# Reshaping a minibinder against a Thiothrix DUF7659 family protein

The binder covers a largely hydrophobic surface on a DUF7659 family protein from Thiothrix, formed by several helices, short strands and the loops beside them. The starting design, an 86-residue minibinder, lays two helices across this surface and touches it with its strands as well. All structures and changes in binding described here come from computation, not measurement.

Target sequence: MKSRTEYHESGITAILDKYGAFFAFSQGQYNRNAKTGVEYTSFGSGLLVPKPHAEAVAAELVENSTNAVKQDINENGITAIIKRELSNHEYGYTRDIADTLSVLEPYGVTAQQVQAIADSMDWSDY

Starting binder sequence: MSALELLFSGKNAGLMAFIFAMRLAKEYGYNPDTGEMKKDVNFDFELPTPENSKSEIRREGNIIYQKYTFKDGSSKTFRFRARLEQ

Co-folded model of the target and the binder:
Amino acid sequence: MKSRTEYHESGITAILDKYGAFFAFSQGQYNRNAKTGVEYTSFGSGLLVPKPHAEAVAAELVENSTNAVKQDINENGITAIIKRELSNHEYGYTRDIADTLSVLEPYGVTAQQVQAIADSMDWSDY
Amino acid sequence: MSALELLFSGKNAGLMAFIFAMRLAKEYGYNPDTGEMKKDVNFDFELPTPENSKSEIRREGNIIYQKYTFKDGSSKTFRFRARLEQ
């Protein structure tokens, strides 16, 4: 079963490369990656995007995420996805669905749905 | 609603944190599916992650400010001068 990251990664890399966007956390990193004469805007988390492309990059990132979520659901089904994320976010140890709910917000799941699936699983090894 | 507004709102509100996590995976051994860091990585500062910090970004003239606030209330701000000329 593919991880949630695997549905997103190639599209994100392609979008950033297409528009010359890059991450920088220092002046040195900025200087190595930035093109002279190009104004950059920040999308947060260290991502710098050429200002003329800001709307296009944003639109493509949203579309890539939407398509990744749809592909994940189509390939796996929502029950298997919830089980995957409960395991990845240590529900067996924490008995807390908060992290699972957070990462699955784009999937439209409810707390009741996640909790019901968690209750149906065998956590006796924890 | 502009694409920028859409990117930062609603069901997409966590997307930029997730994209950042994928960068951390590539460079620093962060696992974006679990939030775990593999081996200790030496930095001269605490590396902000989606799990340990929140970010604020603003621009003033040629200076970009990227502020990360950690759970203990401490913060780290990165400052860059944009190269708009030369």

Each candidate adds substitutions to the current lead, the best design so far, and is compared with it. Because the substitutions come in groups, explanations for any single one are inferences.

## The second helix and its neighbors

The first candidate carries R23E, D33H and I57F. Predicted affinity for the target improves. In the binder's second helix, Arg23 touches the target's Phe23, whereas Glu23 reaches the target's Phe25 too. Binder loop residue Asp33 hydrogen bonds around the target's Ser3, Arg4, Thr5 and His89; His33 gives this up to rest on Asn88. On the binder's first strand, Phe57 meets the target's Phe25 and Ser45 in place of Ser42 and Gly44.

The pose shifts, and the binder's Tyr28 also gains contact with the target's Phe25 and Gln29. Fuller burial of the Phe25 ring may outweigh the lost hydrogen bonds. This candidate becomes the current lead, with all three substitutions.

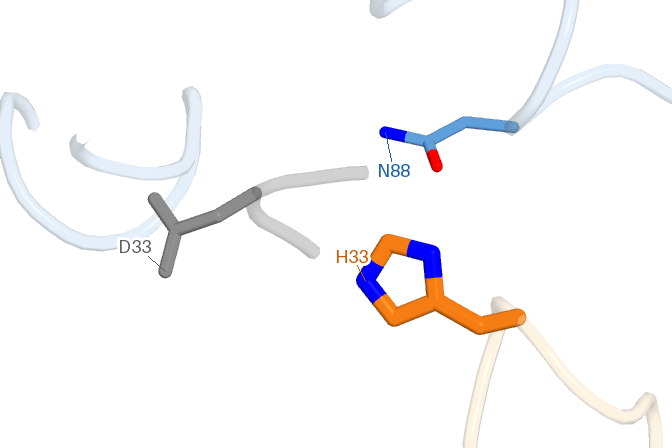
D33H beside the target's Asn88, with the old binder laid onto the new pose; close-ups show old side chains in gray, new ones in orange and target residues in blue. Throughout, dashed lines are the polar contacts of just the one model drawn; the description keeps to bonds found in a majority of the models.

The L15F, F20W and P32E variant is predicted to be far less able to bind. In the lead's second helix, Leu15 lies against the target's Ser65 and Phe20 against its Phe25 and Ser45, while loop residue Pro32 has no stable partner. The variant yields no reliable pose, so its contacts are unknown, but the larger rings may crowd the helix face. The lead stays.

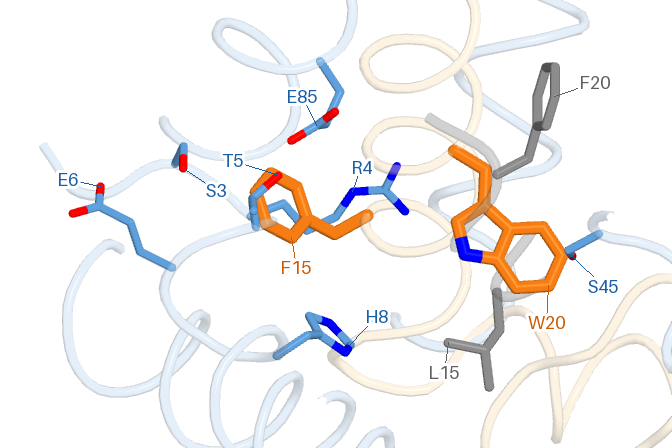
L15F and F20W laid onto the earlier pose, with target residues including Arg4, Thr5, His8 and Ser45.

Calculations indicate that L15E, F45D and Q66I strongly disfavor complex formation, leaving no dependable pose. Besides replacing the binder's Leu15, they remove its Phe45, a loop residue covering the target's Ala24 through Gln27 and Tyr30, and its Gln66, whose amide bonds from the second strand to the target's Gly44 backbone. Isoleucine cannot supply that bond, and the new carboxylates may be costly to bury.

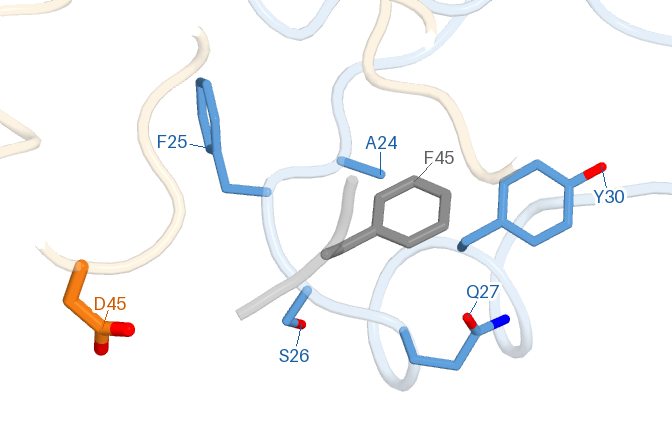
F45D laid onto the earlier pose, near the target's Ala24, Phe25, Ser26, Gln27 and Tyr30.

Next come F18R, E23R and N42D. Predicted affinity falls sharply, and the binder cannot be placed with confidence. In the lead, Phe18 packs against the target's Arg4, Thr5 and His8, so arginine there could bring like charges together. E23R reverses an earlier substitution, and binder loop residue Asn42 only grazes the target's Phe25 and Ser26.

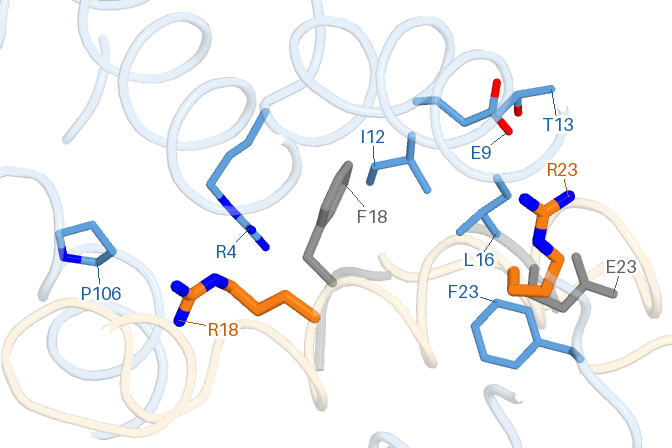
E23R and F18R, with target residues including Arg4, Glu9, Ile12 and Phe23.

With A3K, F18S and D44S, the binder is expected to be much less able to bind, and its pose is unresolved. The lead's Ala3, in the first helix, nestles against the target's Glu55, Ala58 and Ala59, where lysine may fit poorly. Serine offers little of the nonpolar surface of the binder's Phe18. The lead's Asp44 pairs backbone to backbone with the target's Phe25, a bond serine could in principle keep.

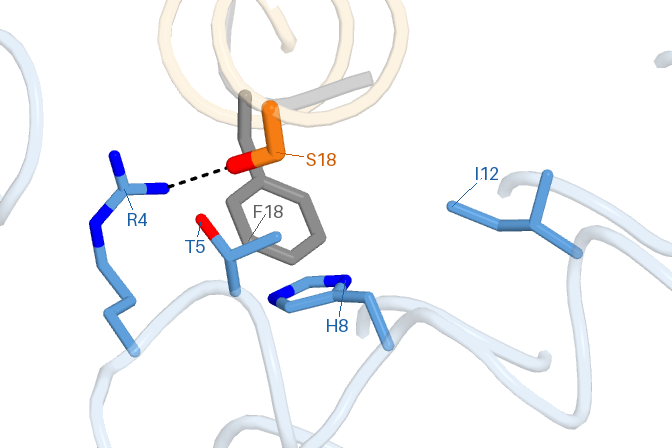
F18S with the target's Arg4, Thr5, His8 and Ile12.

## Around the target's Phe25 and Phe43

The combination of M16L, V41S and F45M is calculated to weigh heavily against complex formation, and no trustworthy pose emerges. The lead's Met16 packs on the target's Phe43 and bonds through its backbone to Ser45. Leucine is also hydrophobic, but its branched shape may not suit that space. The binder's Val41 and Phe45 both touch the target's Phe25, and serine would remove some of that nonpolar cover.

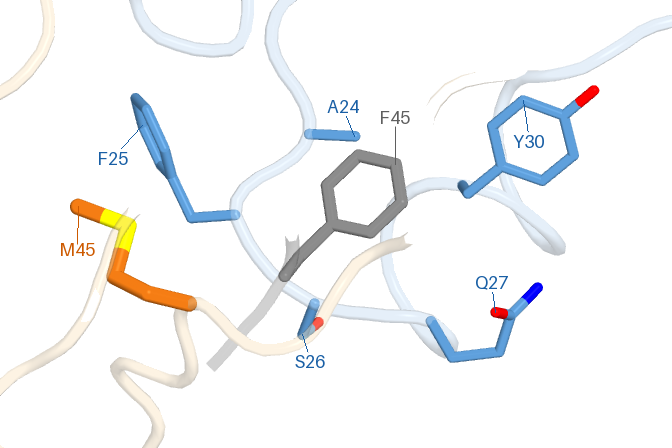
F45M with the target's Ala24 through Gln27 and Tyr30.

Another candidate brings A3L, E23A and K76E. Modelled affinity drops steeply, with no settled pose. Leucine adds bulk where the binder's Ala3 meets a target helix, and alanine probably cannot span the target's Phe23 and Phe25 as Glu23 does. The binder's Lys76, on the third strand, only brushes the target's Glu105, but glutamate there could be repelled.

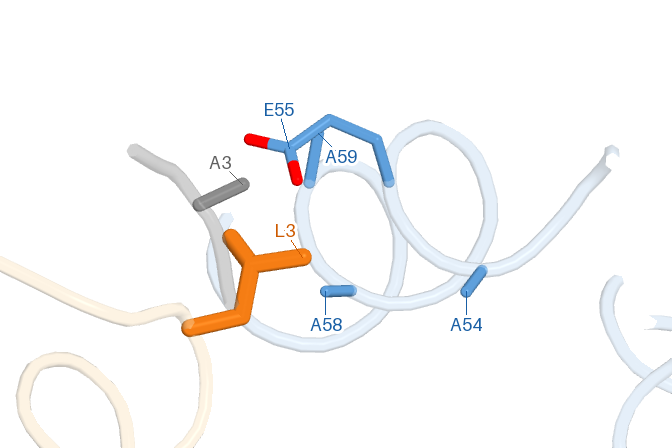
A3L laid onto the earlier pose, beside the target's Ala54, Glu55, Ala58 and Ala59.

The L4A, M16F and Y30F variant is predicted to bind far more weakly and lacks a credible pose. The lead's Leu4 fills the space among the target's Phe43, Ala54, Glu55 and Ala58, which alanine would leave partly empty. A rigid ring may also fit against the target's Phe43 less well than the binder's flexible Met16. The binder's Tyr30 makes no lasting contact.

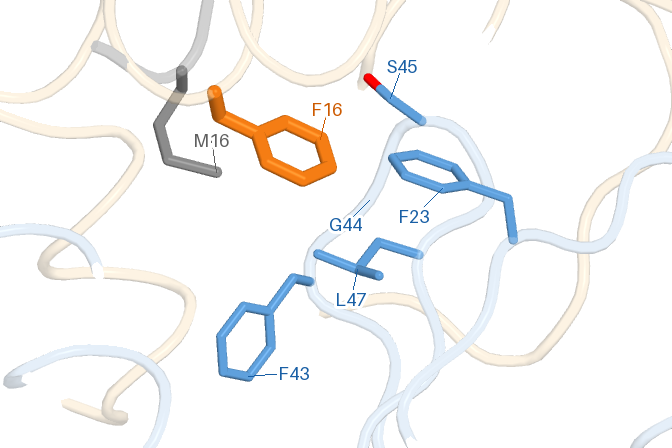
M16F with the target's Phe23, Phe43, Gly44, Ser45 and Leu47.

Calculations for M16K, M22W and F78T strongly disfavor the complex, whose geometry becomes uncertain. Lysine would put a charge where the binder's Met16 meets an aromatic ring. The lead's Met22 lies along the target's Thr5, Glu9 and Ile12, where tryptophan may be too large. The binder's Phe78 has no consistent target partner in the lead, though it could support the fold.

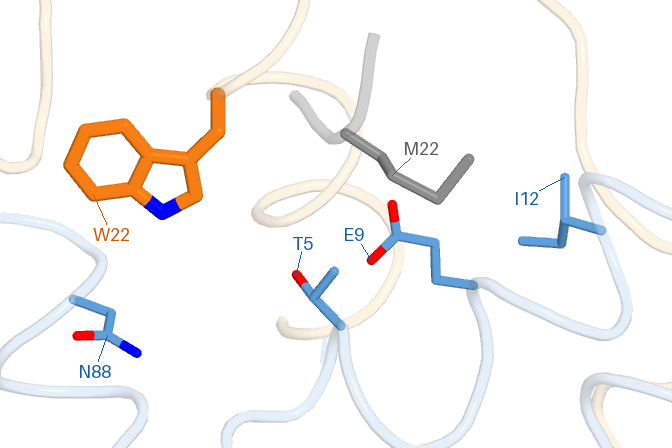
M22W laid onto the earlier pose, near the target's Thr5, Glu9, Ile12 and Asn88.

The substitutions E23M, F45G and L47F follow. Predicted affinity is much worse, and no pose is well supported. Methionine looks reasonable where the binder's Glu23 touches the target's Phe23 and Phe25, so those contacts offer little explanation. Glycine in place of Phe45 may loosen the binder's loop, just as its Leu47, which sits on the target's Gly46, becomes bulkier.

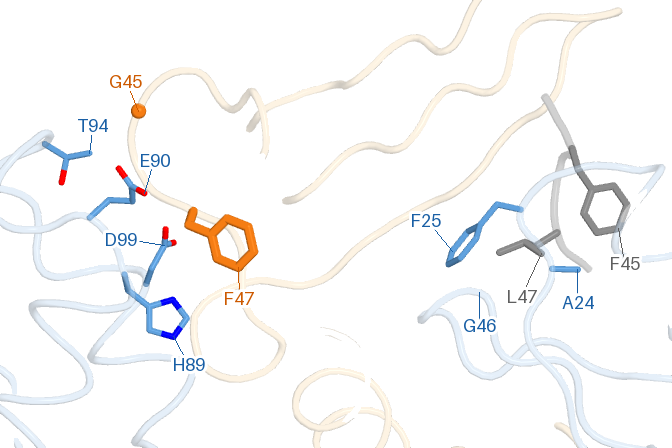
F45G and L47F laid onto the earlier pose, with target residues including Ala24, Phe25 and Gly46.

Carrying L7Y, F18N and E23D, the binder is expected to be far less able to bind, with no convincing placement. The lead's Leu7 sits among the target's Phe43, Ala58 and Val62, a nonpolar site that may not accept tyrosine's size and hydroxyl. Asparagine makes binder position 18 polar, and aspartate keeps the charge of Glu23 but shortens its reach.

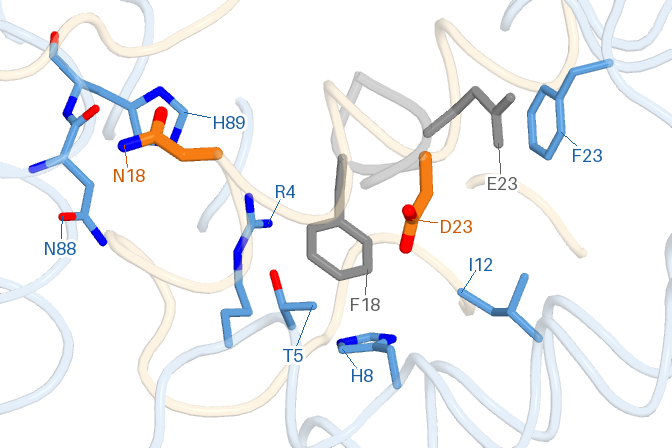
F18N and E23D laid onto the earlier pose, with target residues including Arg4, Thr5, His8 and Phe23.

Together, G10A, F43E and P48A are calculated to disfavor complex formation markedly. In the lead's loops, Gly10 skims the target's Glu105, Phe43 packs on its Phe25, and Pro48 on its Leu48. None of the replacements holds a steady contact. The binder's Val41 and Asp44 also lose their hold on the target's Phe25, and Met16 loses its backbone bond to the target's Ser45. The loop appears to work as a unit, perhaps relying on the binder's Phe43 ring.

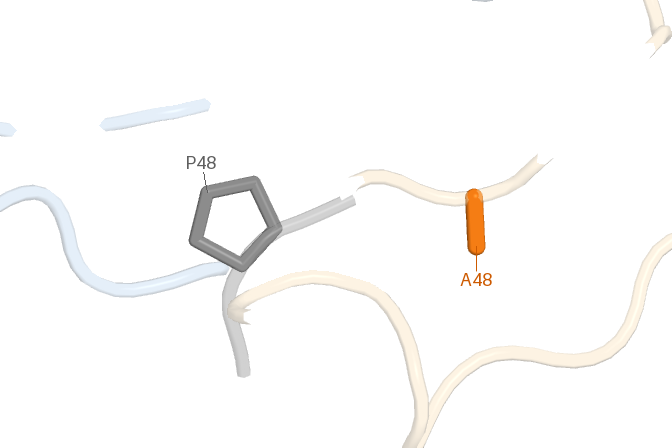
P48A with the old binder laid onto the new pose and no target residue near enough to draw.

## The helix faces and the strand edge

The next candidate combines M22S, H33S and F45D. Computed affinity declines greatly, and the pose is undetermined. Serine is probably too short to replace the binder's Met22 against the target's Ile12, or its His33 against Asn88. Aspartate again replaces the binder's Phe45 beside the target's Phe25. The first candidate remains the current lead.

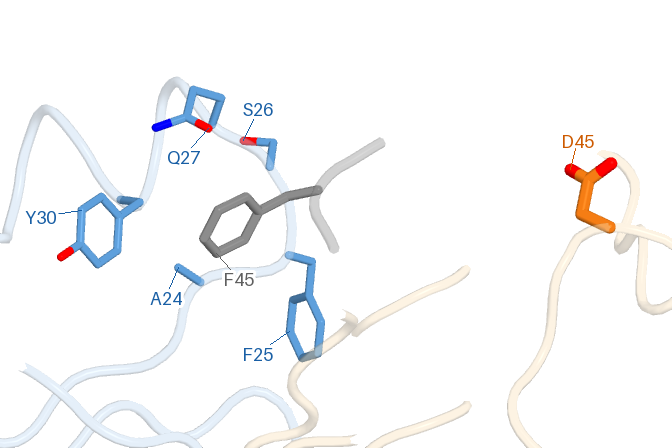
F45D laid onto the earlier pose, beside the target's Ala24 through Gln27 and Tyr30.

The G14P, F18L and A21G variant is predicted to be better able to bind. All three lie in the binder's second helix. Gly14 has no regular partner, but Pro14 packs against the target's Val103 and Pro106. Proline is often tolerated near the start of a helix, and here it adds nonpolar contact. Leu18 keeps the contacts of Phe18 with the target's Arg4, Thr5 and His8, suggesting that this site needs hydrophobic bulk but not a ring. Binder position 21 has no steady contact before or after. This candidate becomes the current lead, carrying all three forward.

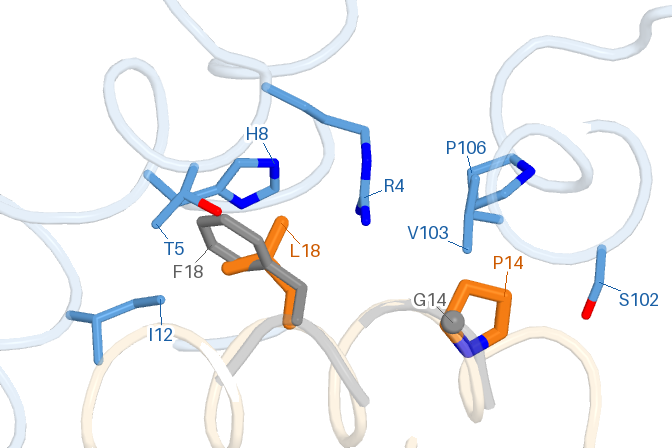
F18L and G14P, with target residues including Arg4, Thr5, His8, Val103 and Pro106.

Calculations indicate that F43Y, K76R and R81M strongly oppose complex formation, and they give no firm pose. On the new lead's third strand, Lys76 forms a salt bridge with the target's Glu105, and Arg81 with its Glu90. Arginine preserves the first charge, but methionine erases the second. Tyrosine also adds a hydroxyl where the binder's Phe43 meets the target's Phe25.

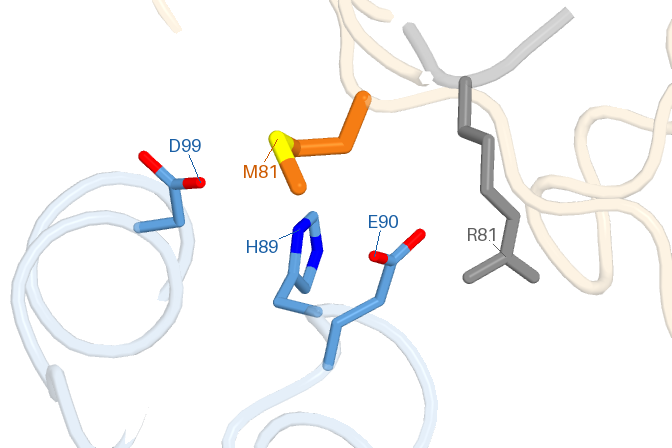
R81M with the target's His89, Glu90 and Asp99.

A further candidate introduces A3Y, M16N and R79H. Predicted affinity worsens sharply, with no reliable arrangement of the two chains. Tyrosine is much larger than the binder's Ala3, which lies against the target's Ala58 and Ala59. Asparagine takes the hydrophobic Met16 away from the target's Phe43. Histidine, shorter and mostly neutral, is unlikely to preserve the salt bridge from the binder's Arg79 to the target's Asp99.

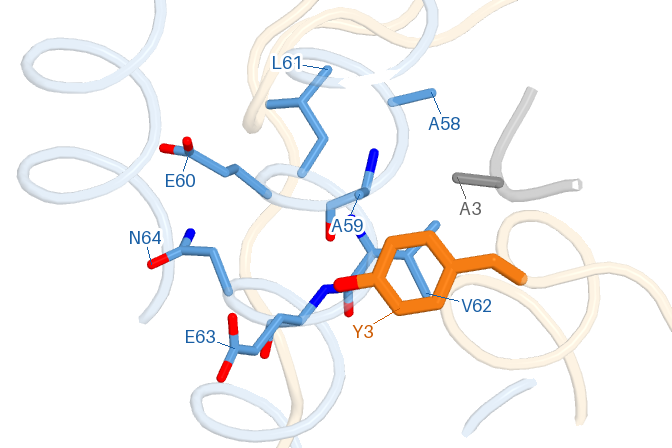
A3Y laid onto the earlier pose, along the target's Ala58 through Asn64.

## The first helix and the long loop

The A3Y, H33Q and F45S variant is expected to be less able to bind. The binder's Tyr3 still touches the target's Ala58, but loses the Ala59 contact and the backbone bond to Glu55 that Ala3 makes. Gln33 only grazes the target's Asn88, to which His33 hydrogen bonds in the lead. Ser45 keeps none of the contacts of the binder's Phe45.

The loop partly adjusts: the binder's Leu47 reaches the target's Phe25 and Asp44 bonds to its Gln27 backbone, while the binder's Pro48 and Pro50 lose packing. These gains apparently do not cover the losses, and the lead stays.

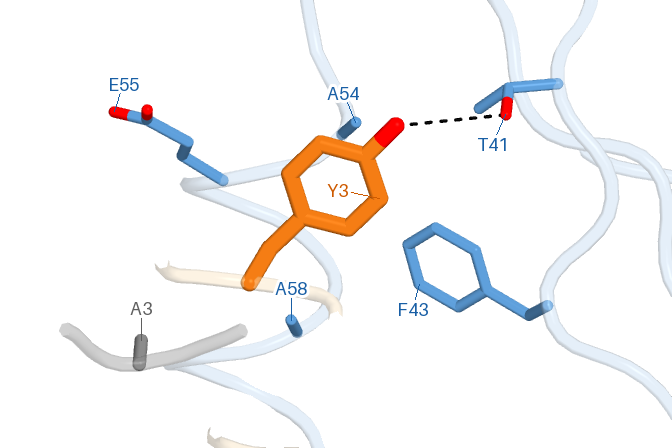
A3Y with the old binder laid onto the new pose, near target residues including Phe43, Glu55 and Ala58.

Calculations indicate that L6E, F45R and F57I favor complex formation. The binder's Glu6 keeps the contact of Leu6 with the target's Val62, and Ile57, restoring the starting residue, touches the target's Phe25 and Ser45 as Phe57 does. Arg45 makes no steady contact, so the Phe45 ring is evidently dispensable in this setting.

As with F45S, the binder's Leu47 moves onto the target's Phe25 and Asp44 bonds to its Gln27 backbone. Here the binder's Pro50 also trades the target's Ser42 for Phe43, although Met16 and His33 lose hydrogen bonds. Repacking of the loop may help, but the contacts do not clearly explain the gain. This candidate becomes the current lead.

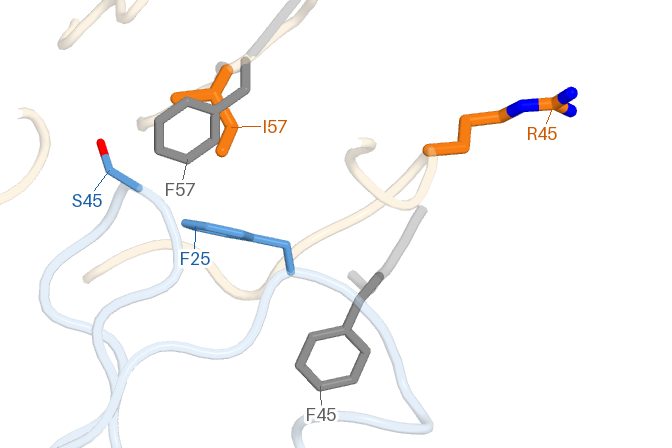
F45R and F57I with the old binder laid onto the new pose, beside the target's Phe25 and Ser45.

## The whole interface

That lead is the best design overall. It differs from the start by L6E, G14P, F18L, A21G, R23E, D33H and F45R, is predicted to bind far better, and has a confidently modelled interface.

Final binder sequence: MSALEELFSGKNAPLMALIFGMELAKEYGYNPHTGEMKKDVNFDRELPTPENSKSEIRREGNIIYQKYTFKDGSSKTFRFRARLEQ

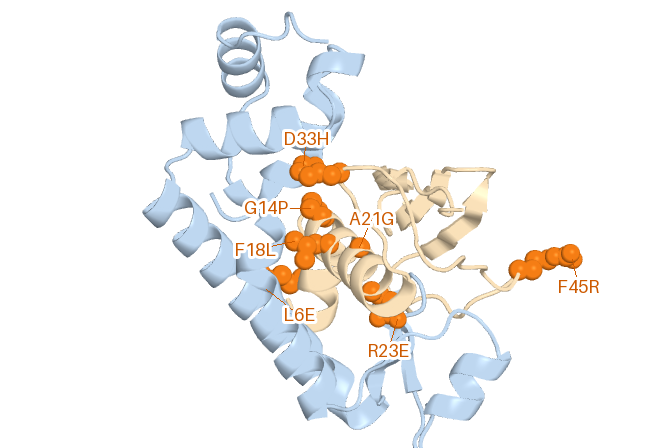
The final complex, with the target in pale blue, the binder in pale orange and side chains that differ from the start as orange spheres.

The predictions favor a binder that surrounds the target's exposed aromatic rings. The target's Phe25 is covered by the binder's Phe20, Glu23, Tyr28, Val41, Phe43, Leu47 and Ile57, with Asp44 pairing to its backbone. The target's Phe43 takes the binder's Leu4, Leu7, Phe8, Met16 and Pro50.

Along the target's helices, the favored binder side chains are mostly nonpolar and closely sized: a small Ala3, Pro14 against Val103 and Pro106, Leu15 and Ile19 against Leu61, leucine or phenylalanine at 18, and Met22 against Ile12. On the third strand, the binder's Lys76, Arg79 and Arg81 supply positive charges for the target's Glu105, Asp99 and Glu90. Binder positions 6 and 45 can accept charged residues, at least in the combination found here.

With the caution that no substitution is tested alone, the predictions argue against bulk at binder position 3, polar residues at 18, replacing Met16 or Glu23, disturbing the binder's Phe43, and removing the third strand's positive charges.